Substitutions in a minibinder modelled against an NAD-dependent protein deacylase

The target was an NAD-dependent protein deacylase.

Target sequence: MVRRTAPSIVILTGAGISKESGLETFRDPDGIWSRVRIEDVATPEAFARDPALVHDFYNARRRALLSPAVRPNAAHRALARLEAAWPGEVLVVTQNIDDLHERAGTRNLIHMHGEILKARCLACGAVSPWRTDMSLASVCPECDALGRLRVHVVWFGEMPLEMERIFAALETCGLFVSIGTSGNVYPAAGFVEEARRGGRAHTVELNLEPSQGHSLFAERHYGPASRVVPAFVERILRQGWQA

Starting binder sequence: RREIKEFARELMRELFELFRELFKEYREFKRNGGPDNREDRREFREAFKEIMKAMYSVNLLLEELER

Structure prediction before any mutation:
């Protein structure tokens, strides 16, 4: 008996997919984070230097994410629908630390930069759900160590998570879609090139405006994610990408 | 300046290729005997860390040049 397997799809998402969900991004020029420097809050060195400051930064972001006003948007829901309806494998690789893909129903998901709603213990290595403020008074729920928790987020200069799975998927996918990324943050910005090396992937950029790497994509659509992503998903489910 | 920006972008592409090649070596290392070679695991980890720090530094430069 011969089976036909539909080609696999890999989808990279960045901050742009969550822009319409009520969540302020670190890069918003008018947001509450506009005066915070990356080197003060998002590196291992910053945490070693001033852990209270780093905890305060991520506590404020965690509380913002947990606000009832922050919800998945139509783009998140469209990707979950694509995964459910596409006969092949769909893998979402997100640079985002929010949980909006999960809340929309996506199951096959990699958070390459970790998750703000989890804690990692520096004493025992355990990763645990964490939905409240974190501080030097926090206790690891697995080993009871005091003041040894950090947010389970990949800081700048740290290795992204699950790179083996990501590269394996990129090498064999038939469709690569990049959604809501600047095209400036590596290694994720290089994923389109990795998908192209396989020689079989159709490459698509869905973004508000052209990214820095827009010319690397065979197909490009621009507009708000809540409009562009559902329209693209409906077309893929109806007729594929035939590139 | 425009010339510096283009140099920085080229450097970033070279760093990504180095990352990719190191990652290929790491996959082969794991396949060929990894559990008993803790020193080599540490060396791979440190090499990846240095590449990631370099990419971060170049990205900060590109962001300043985009102002």
């Amino acid at each position: 008996m011969v089976r036909r397997t539909a080609p696999s799809i890999v989808i990279l998402t960045g901050a742009g997919i969550s822009k319409e969900s009520g969540l302020e991004t670190f890069r918003d020029p008018d947001g509450i984070w506009s005066r915070v420097r990356i080197e003060d809050v998002a590196t291992p060195e910053a945490f070693a230097r001033d852990p209270a400051l780093v905890h305060d930064f991520y506590n404020a972001r965690r509380r913002a994410l947990l606000s009832p006003a922050v919800r998945p948007n139509a783009a998140h829901r469209a990707l979950a629908r694509l995964e459910a309806a596409w006969p092949g494998e769909v893998l979402v690789v997100t640079q985002n630390i929010d949980d909006l893909h999960e809340r929309a129903g996506t199951r096959n998901l990699i958070h390459m930069h970790g998750e703000i709603l989890k804690a990692r213990c520096l004493a025992c290595g355990a990763v645990s759900p964490w939905r409240t403020d974190m501080s030097l008074a926090s206790v690891c729920p697995e080993c009871d160590a005091l003041g040894r928790l950090r947010v389970h987020v990949v800081w700048f200069g740290e290795m992204p998570l699950e790179m083996e799975r990501i590269f394996a998927a990129l090498e064999t996918c038939g469709l690569f879609v990049s959604i809501g990324t600047s095209g400036n943050v590596y290694p994720a910005a290089g994923f389109v090139e990795e998908a192209r090396r396989g020689g079989r992937a159709h490459t698509v950029e869905l973004n508000l405006e052209p990214s820095q790497g827009h010319s690397l994509f065979a197909e490009r659509h621009y507009g708000p994610a809540s409009r562009v992503v559902p329209a693209f998903v409906e077309r893929i489910l109806r007729q594929g990408w035939q590139a | 300046r425009r010339e510096i920006k283009e140099f920085a972008r080229e450097l970033m592409r070279e760093l990504f290729e180095l990352f990719r090649e190191l990652f290929k070596e790491y996959r082969e290392f794991k396949r060929n005997g990894g559990p008993d070679n803790r020193e080599d695991r540490r060396e791979f980890r440190e090499a990846f860390k240095e590449i990631m720090k370099a990419m971060y530094s170049v990205n900060l430069l590109l962001e300043e040049l985009e102002r």

All structures and effects described here were predicted by models, and none was checked by experiment.

In round 1, the binder substitutions E17I/K49Q/E66R were predicted to be harmless, and the starting design remained the reference. Isoleucine at position 17, in helix 1, gave up a salt bridge to target R197. In helix 2, position 49 grazed target G157 before and after, while position 66 traded a faint contact with target Q212 for one with N184.

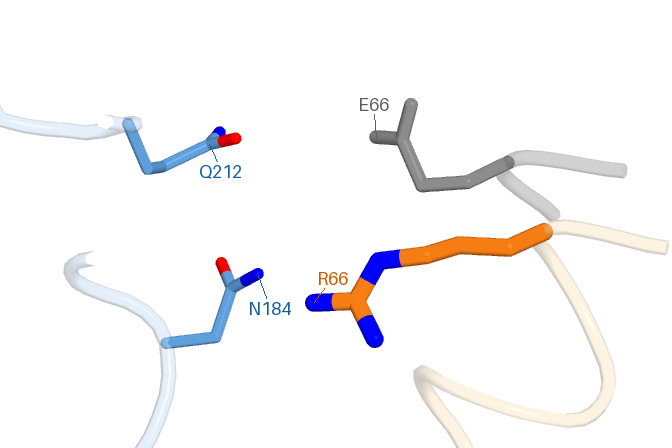
E66R near target N184 and Q212, with the old side chain in gray, the new one in orange and target residues in blue. Only one of the repeated predictions is pictured each time, with dashes for its possible hydrogen bonds; some don't hold up in repeat predictions, and the text doesn't count them.

Round 2 tested L18E/M52N/Y56F, which was predicted to be harmful and was dropped. Binder M52, in helix 2, had lain against the target loop from G157 to P160 and against P187. Asparagine replaced this packing with hydrogen bonds to the backbone of target G157 and E158, probably a poor exchange on a largely nonpolar surface. Binder F56 kept target T43 and F156 but swapped I38 for G157, and position 18 made no lasting contact in either form.

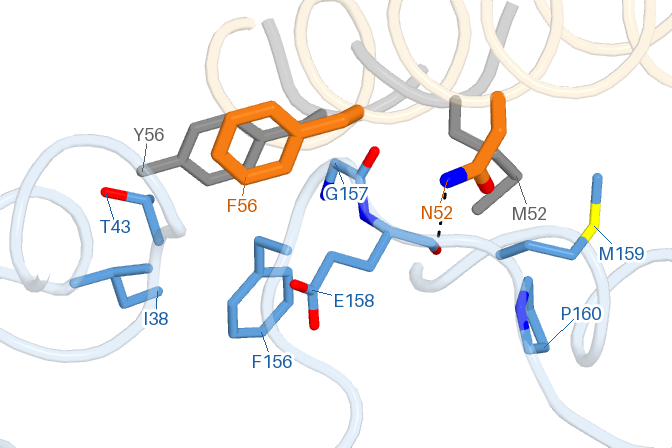
M52N/Y56F with target I38, T43 and the F156 to P160 loop.

F19G/F23Y/R27M, all in helix 1, was predicted to be harmful in round 3 and was not kept. Glycine left nothing to cover target M159, M163, F167 and P187, the hydrophobic patch beneath binder F19. Binder Y23 lost both target methionines while hydrogen bonding to the backbone of A168, and binder M27 could not maintain the salt bridge to target E171. The binder also shifted on the target, making the individual effects hard to separate.

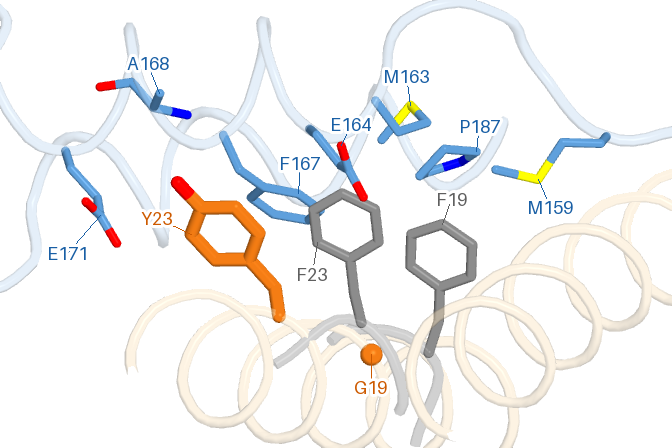
F19G/F23Y with target M159, M163, F167, A168 and P187.

In round 4, F16W was predicted to be helpful and became the reference. The helix 1 phenylalanine had rested on target F167, Y186, P187 and G190. Tryptophan preserved these contacts and also reached target E194. Its larger ring probably filled the site more completely, helped by the room that a glycine leaves on the target surface.

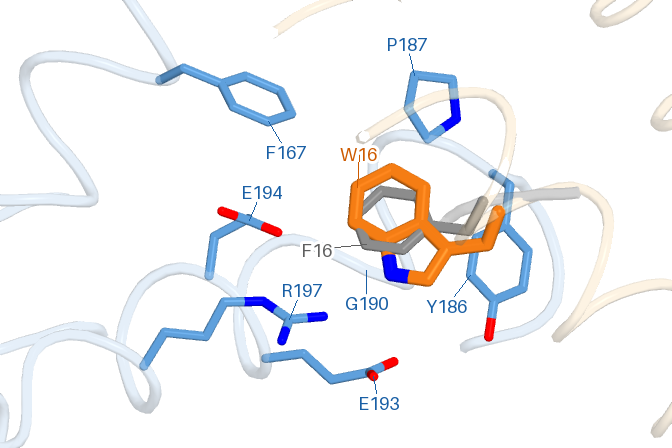
F16W with target F167, Y186, P187, G190 and E194.

Round 5 brought F23M/Y56F/E66Y, a combination predicted to be harmless, and the reference stayed as it was. Binder M23 retained target M163 and F167 but not M159 or E164. Binder F56 retained target T43 and F156 but not I38, and binder Y66 only brushed target Q212. Smaller nonpolar side chains at positions 23 and 56 thus appeared tolerable.

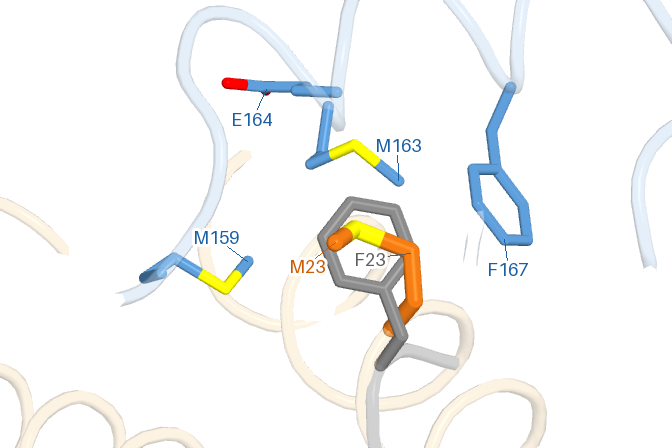
F23M with target M159, M163, E164 and F167.

K24H, in round 6, was predicted to be harmless and was not adopted. The helix 1 lysine had no stable partner, and histidine came only into light contact with target E171 and E194, apparently too little to matter.

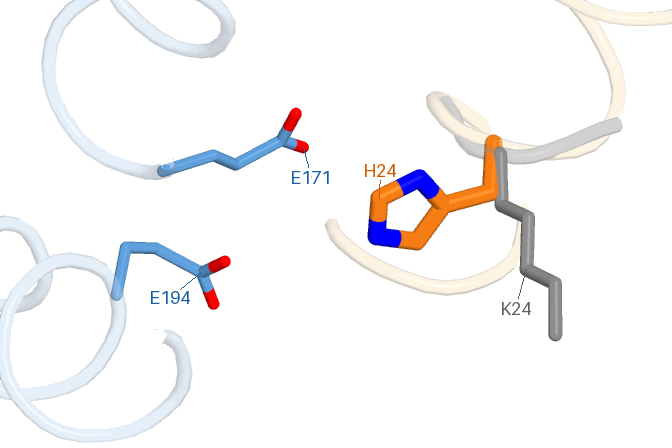
K24H with target E171 and E194.

For E63S in round 7, the predicted effect was neutral, leaving the reference unchanged. Serine removed the salt bridge between this helix 2 position and the target's own R27. Exposed ion pairs often contribute little because water competes for both charges, which may have been the case here.

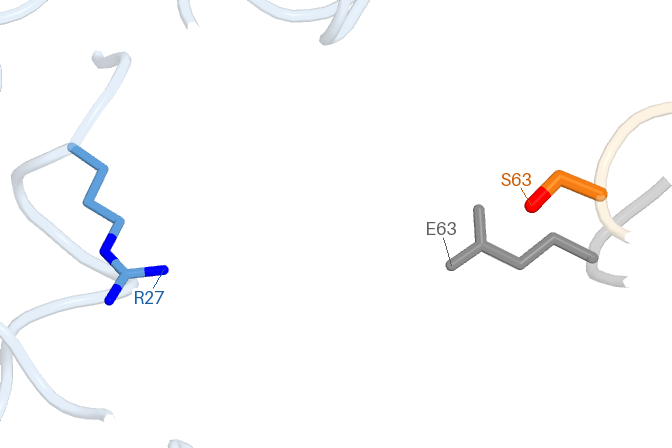
E63S with target R27.

Round 8 combined F19Y/R27Q/E63D, which was predicted to be very harmful and was discarded. Binder Y19 touched target F167 but lost M159, M163 and P187, suggesting that its hydroxyl fitted poorly in the hydrophobic patch. Binder Q27 lost the salt bridge to target E171, and binder Y26 and K30 no longer packed against target E164. Binder D63 still paired with target R27, making it the least likely cause.

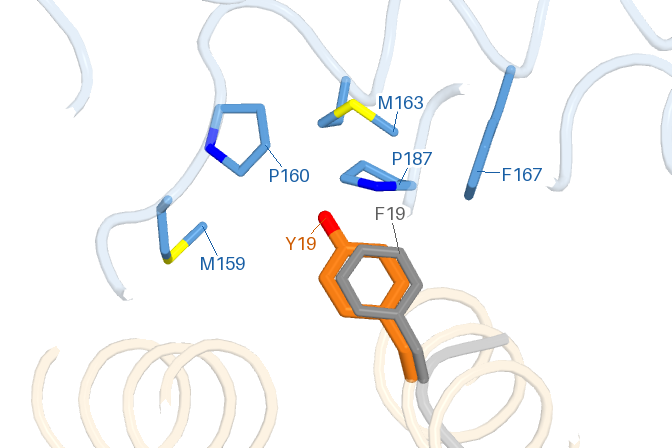
F19Y with target M159, P160, M163, F167 and P187.

R9G was predicted to be harmless in round 9 and was not carried forward. In the reference, this arginine early in helix 1 only skimmed target Q212, so removing its side chain sacrificed little.

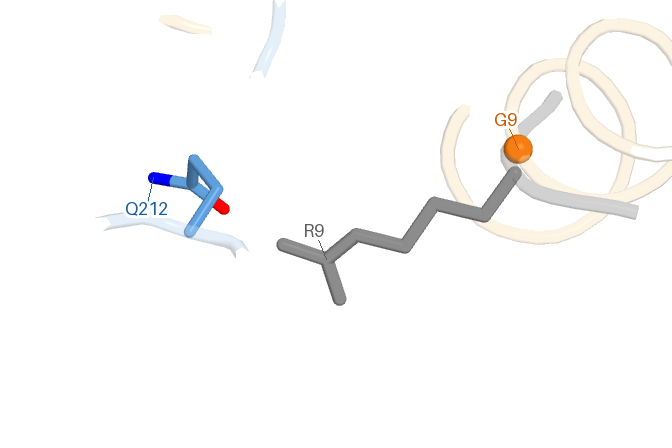
R9G with target Q212.

In round 10, M12F/Y26L/M52F was predicted to be harmful and was set aside. Binder F12 extended its contact from target Y186 to V185, A189 and G190, but binder L26 lost target E164. Binder F52 kept target M159 and P160 and gained Y186, while leaving G157, E158 and P187. Binder F19 also lost target P187, and binder R27 lost its bridge to target E171. The bulkier rings may have gained local packing at the expense of the fit elsewhere.

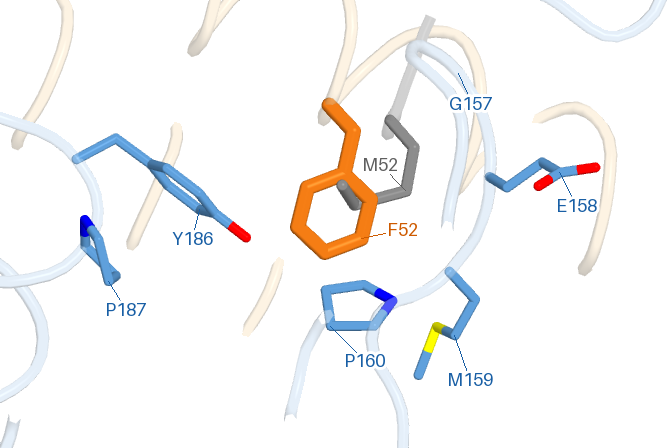
M52F with target G157 to P160, Y186 and P187.

Round 11 tested E17A, which was predicted to be harmless and did not replace the reference. Alanine removed the salt bridge to target R197, as isoleucine had in round 1. Together the two results indicated that this pair was dispensable.

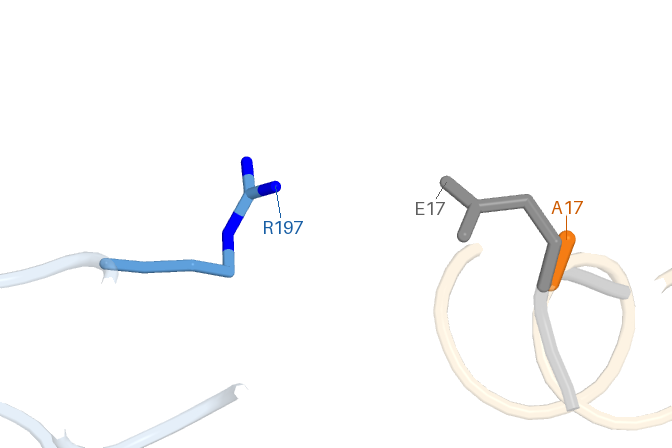
E17A with target R197.

R27Y/K30E/E63Q was predicted to be strongly harmful in round 12 and was rejected. Binder R27 and K30 had formed salt bridges with target E171 and E164, respectively, and binder E63 with target R27. None of the replacements held a contact. Since the bridge from position 63 had been expendable in round 7, the damage probably arose in helix 1, where positive charges facing an acidic target helix were removed and a negative one was added.

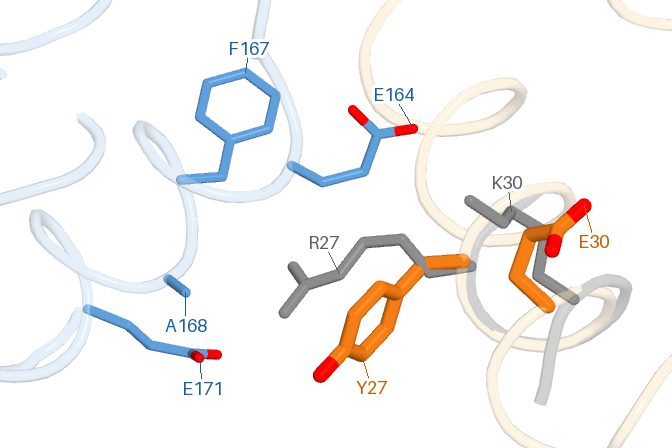
R27Y/K30E with target E164, F167, A168 and E171.

In round 13, M12W/R20Q/E66S was predicted to be very harmful and was not retained. Binder M12 had packed against target Y186, binder R20 had lain along target E194 and R197 and formed a salt bridge with E194, and binder E66 had no regular partner. The variant could not be placed reliably on the target, so no new contacts were available to explain the result.

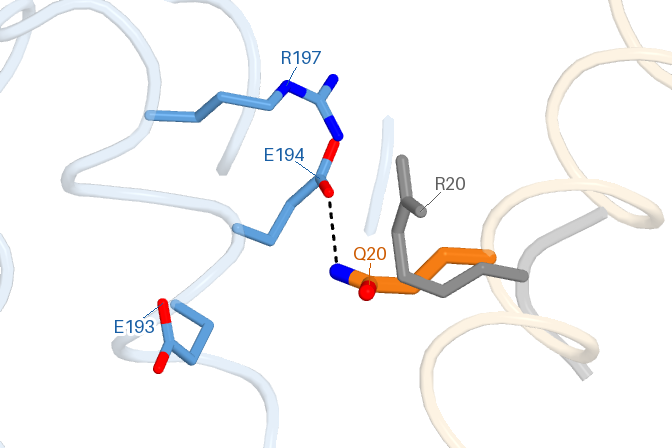
R20Q with target E193, E194 and R197.

Round 14 introduced K24H/M52L/Y56F, which was predicted to be helpful and became the reference. Binder H24 now packed against target F167. Binder L52 covered less than methionine but kept nonpolar contact with target G157, M159 and P160. Binder F56 added target E39 to I38, T43 and F156, and binder K53 gained a salt bridge to target E45. K24H alone had been neutral, and Y56F had appeared in neutral and harmful combinations. Leucine may have helped seat helix 2, but it was never tested alone.

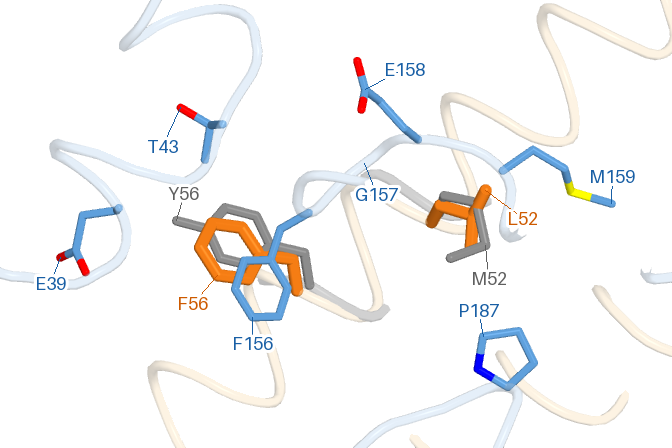
M52L/Y56F with target E39, T43, F156, G157 and M159.

F19L/R20Q/L60N, in round 15, was predicted to be severely harmful and was dropped. Binder L19 lost target M159 and M163 and scarcely reached P187. Binder Q20 offered a hydrogen bond to target E194 in place of arginine's salt bridge and packing. Binder N60 turned faint contacts with target I38 and E39 into a hydrogen bond to E39. The new polar contacts apparently could not offset the lost packing along helix 1.

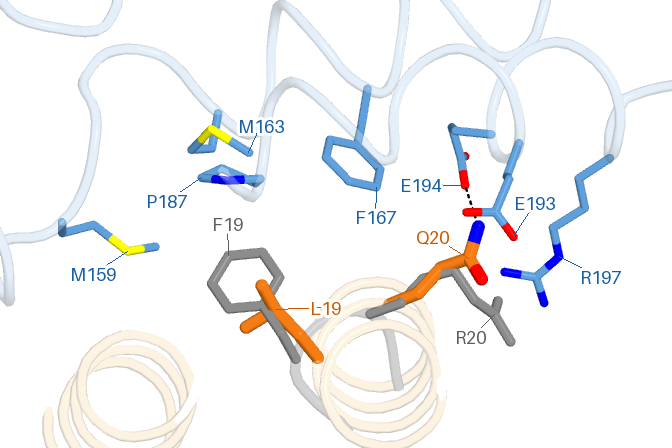
F19L/R20Q with target M159, M163, P187, E194 and R197.

In round 16, R13H/F23M/N59F was predicted to be helpful and was adopted as the reference. Binder H13 formed a hydrogen bond to target E193, where arginine had no steady partner, and binder M23 kept target M163, E164 and F167 while losing M159. In helix 2, binder N59 had only grazed target N184, whereas phenylalanine packed against I38, F156, N184 and V185. This added burial was a plausible source of the gain, although no variant isolated it. The design improved even though binder R20 lost its salt bridge to target E194.

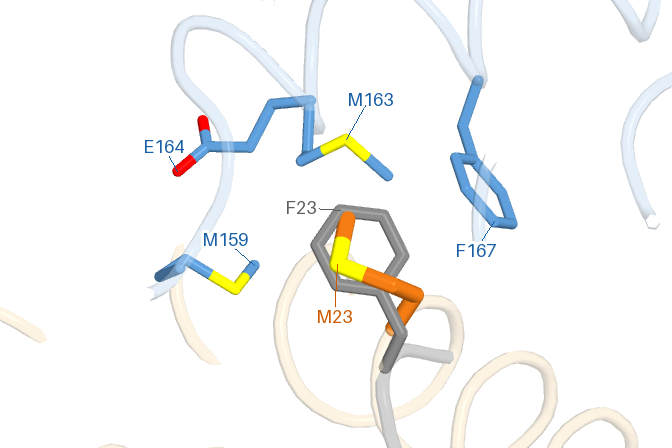
F23M with target M159, M163, E164 and F167.

Round 17 tested K30Q/F48D/K53R, which was predicted to be highly harmful and was discarded. Binder Q30 lost the salt bridge to target E164, and binder R53, despite keeping its charge, lost the bridge to target E45. In helix 2, binder D48 still touched target M159, but it set a carboxylate against a nonpolar side chain that phenylalanine had covered. Any of these changes could have contributed.

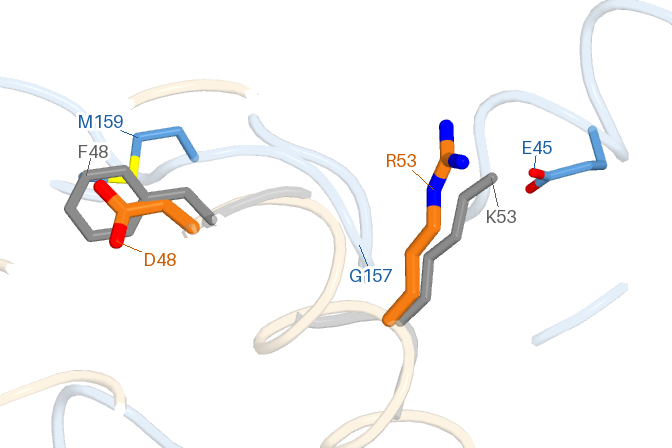
F48D/K53R with target E45, G157 and M159.

M12Q was predicted to be harmless in round 18, and the reference was retained. Glutamine, similar to methionine in length, packed against target Y186 as its predecessor had, suggesting that this contact did not require a hydrophobic residue.

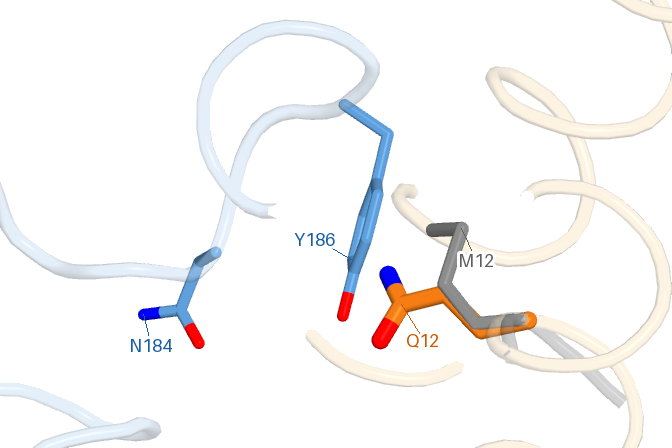
M12Q with target N184 and Y186.

The best design overall came from round 16 and carried R13H/F16W/F23M/K24H/M52L/Y56F/N59F. It was predicted to be far better than the starting design, with a confidently modelled interface.

Final binder sequence: RREIKEFARELMHELWELFRELMHEYREFKRNGGPDNREDRREFREAFKEILKAMFSVFLLLEELER

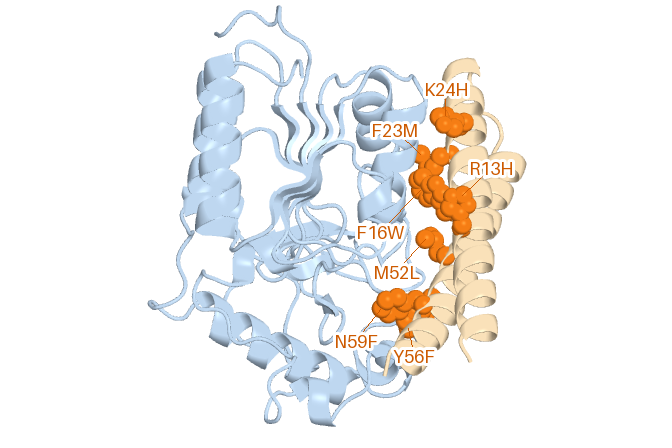
The final complex, with the target in pale blue, the binder in pale orange and side chains that differ from the start as orange spheres.

Taken together, the predictions favored a hydrophobic core contributed by both binder helices. In helix 1, they favored tryptophan at position 16 over target F167, Y186, P187 and G190, the only gain traced to a single substitution. They also favored phenylalanine at 19 on target M159, M163, F167 and P187, with methionine or phenylalanine at 23. In helix 2, the preferred set was F48 and L52 against the target loop around M159, M55 on target Y186, and F56 and F59 against target I38 and F156. Around this core, the predictions favored positive binder residues facing target glutamates: R27 toward E171, K30 toward E164, K53 toward E45 and R20 alongside E194. Binder H13 and H24 added hydrogen bonds in the final model, while positions 9, 17 and 63 tolerated losing their contacts.

The changes to avoid, all inferred from combined substitutions, were glycine, leucine or tyrosine at binder position 19, asparagine or phenylalanine at 52, aspartate at 48, and removal or reversal of the positive charge at 20, 27 or 30. New hydrogen bonds generally did not make up for lost nonpolar packing in these models.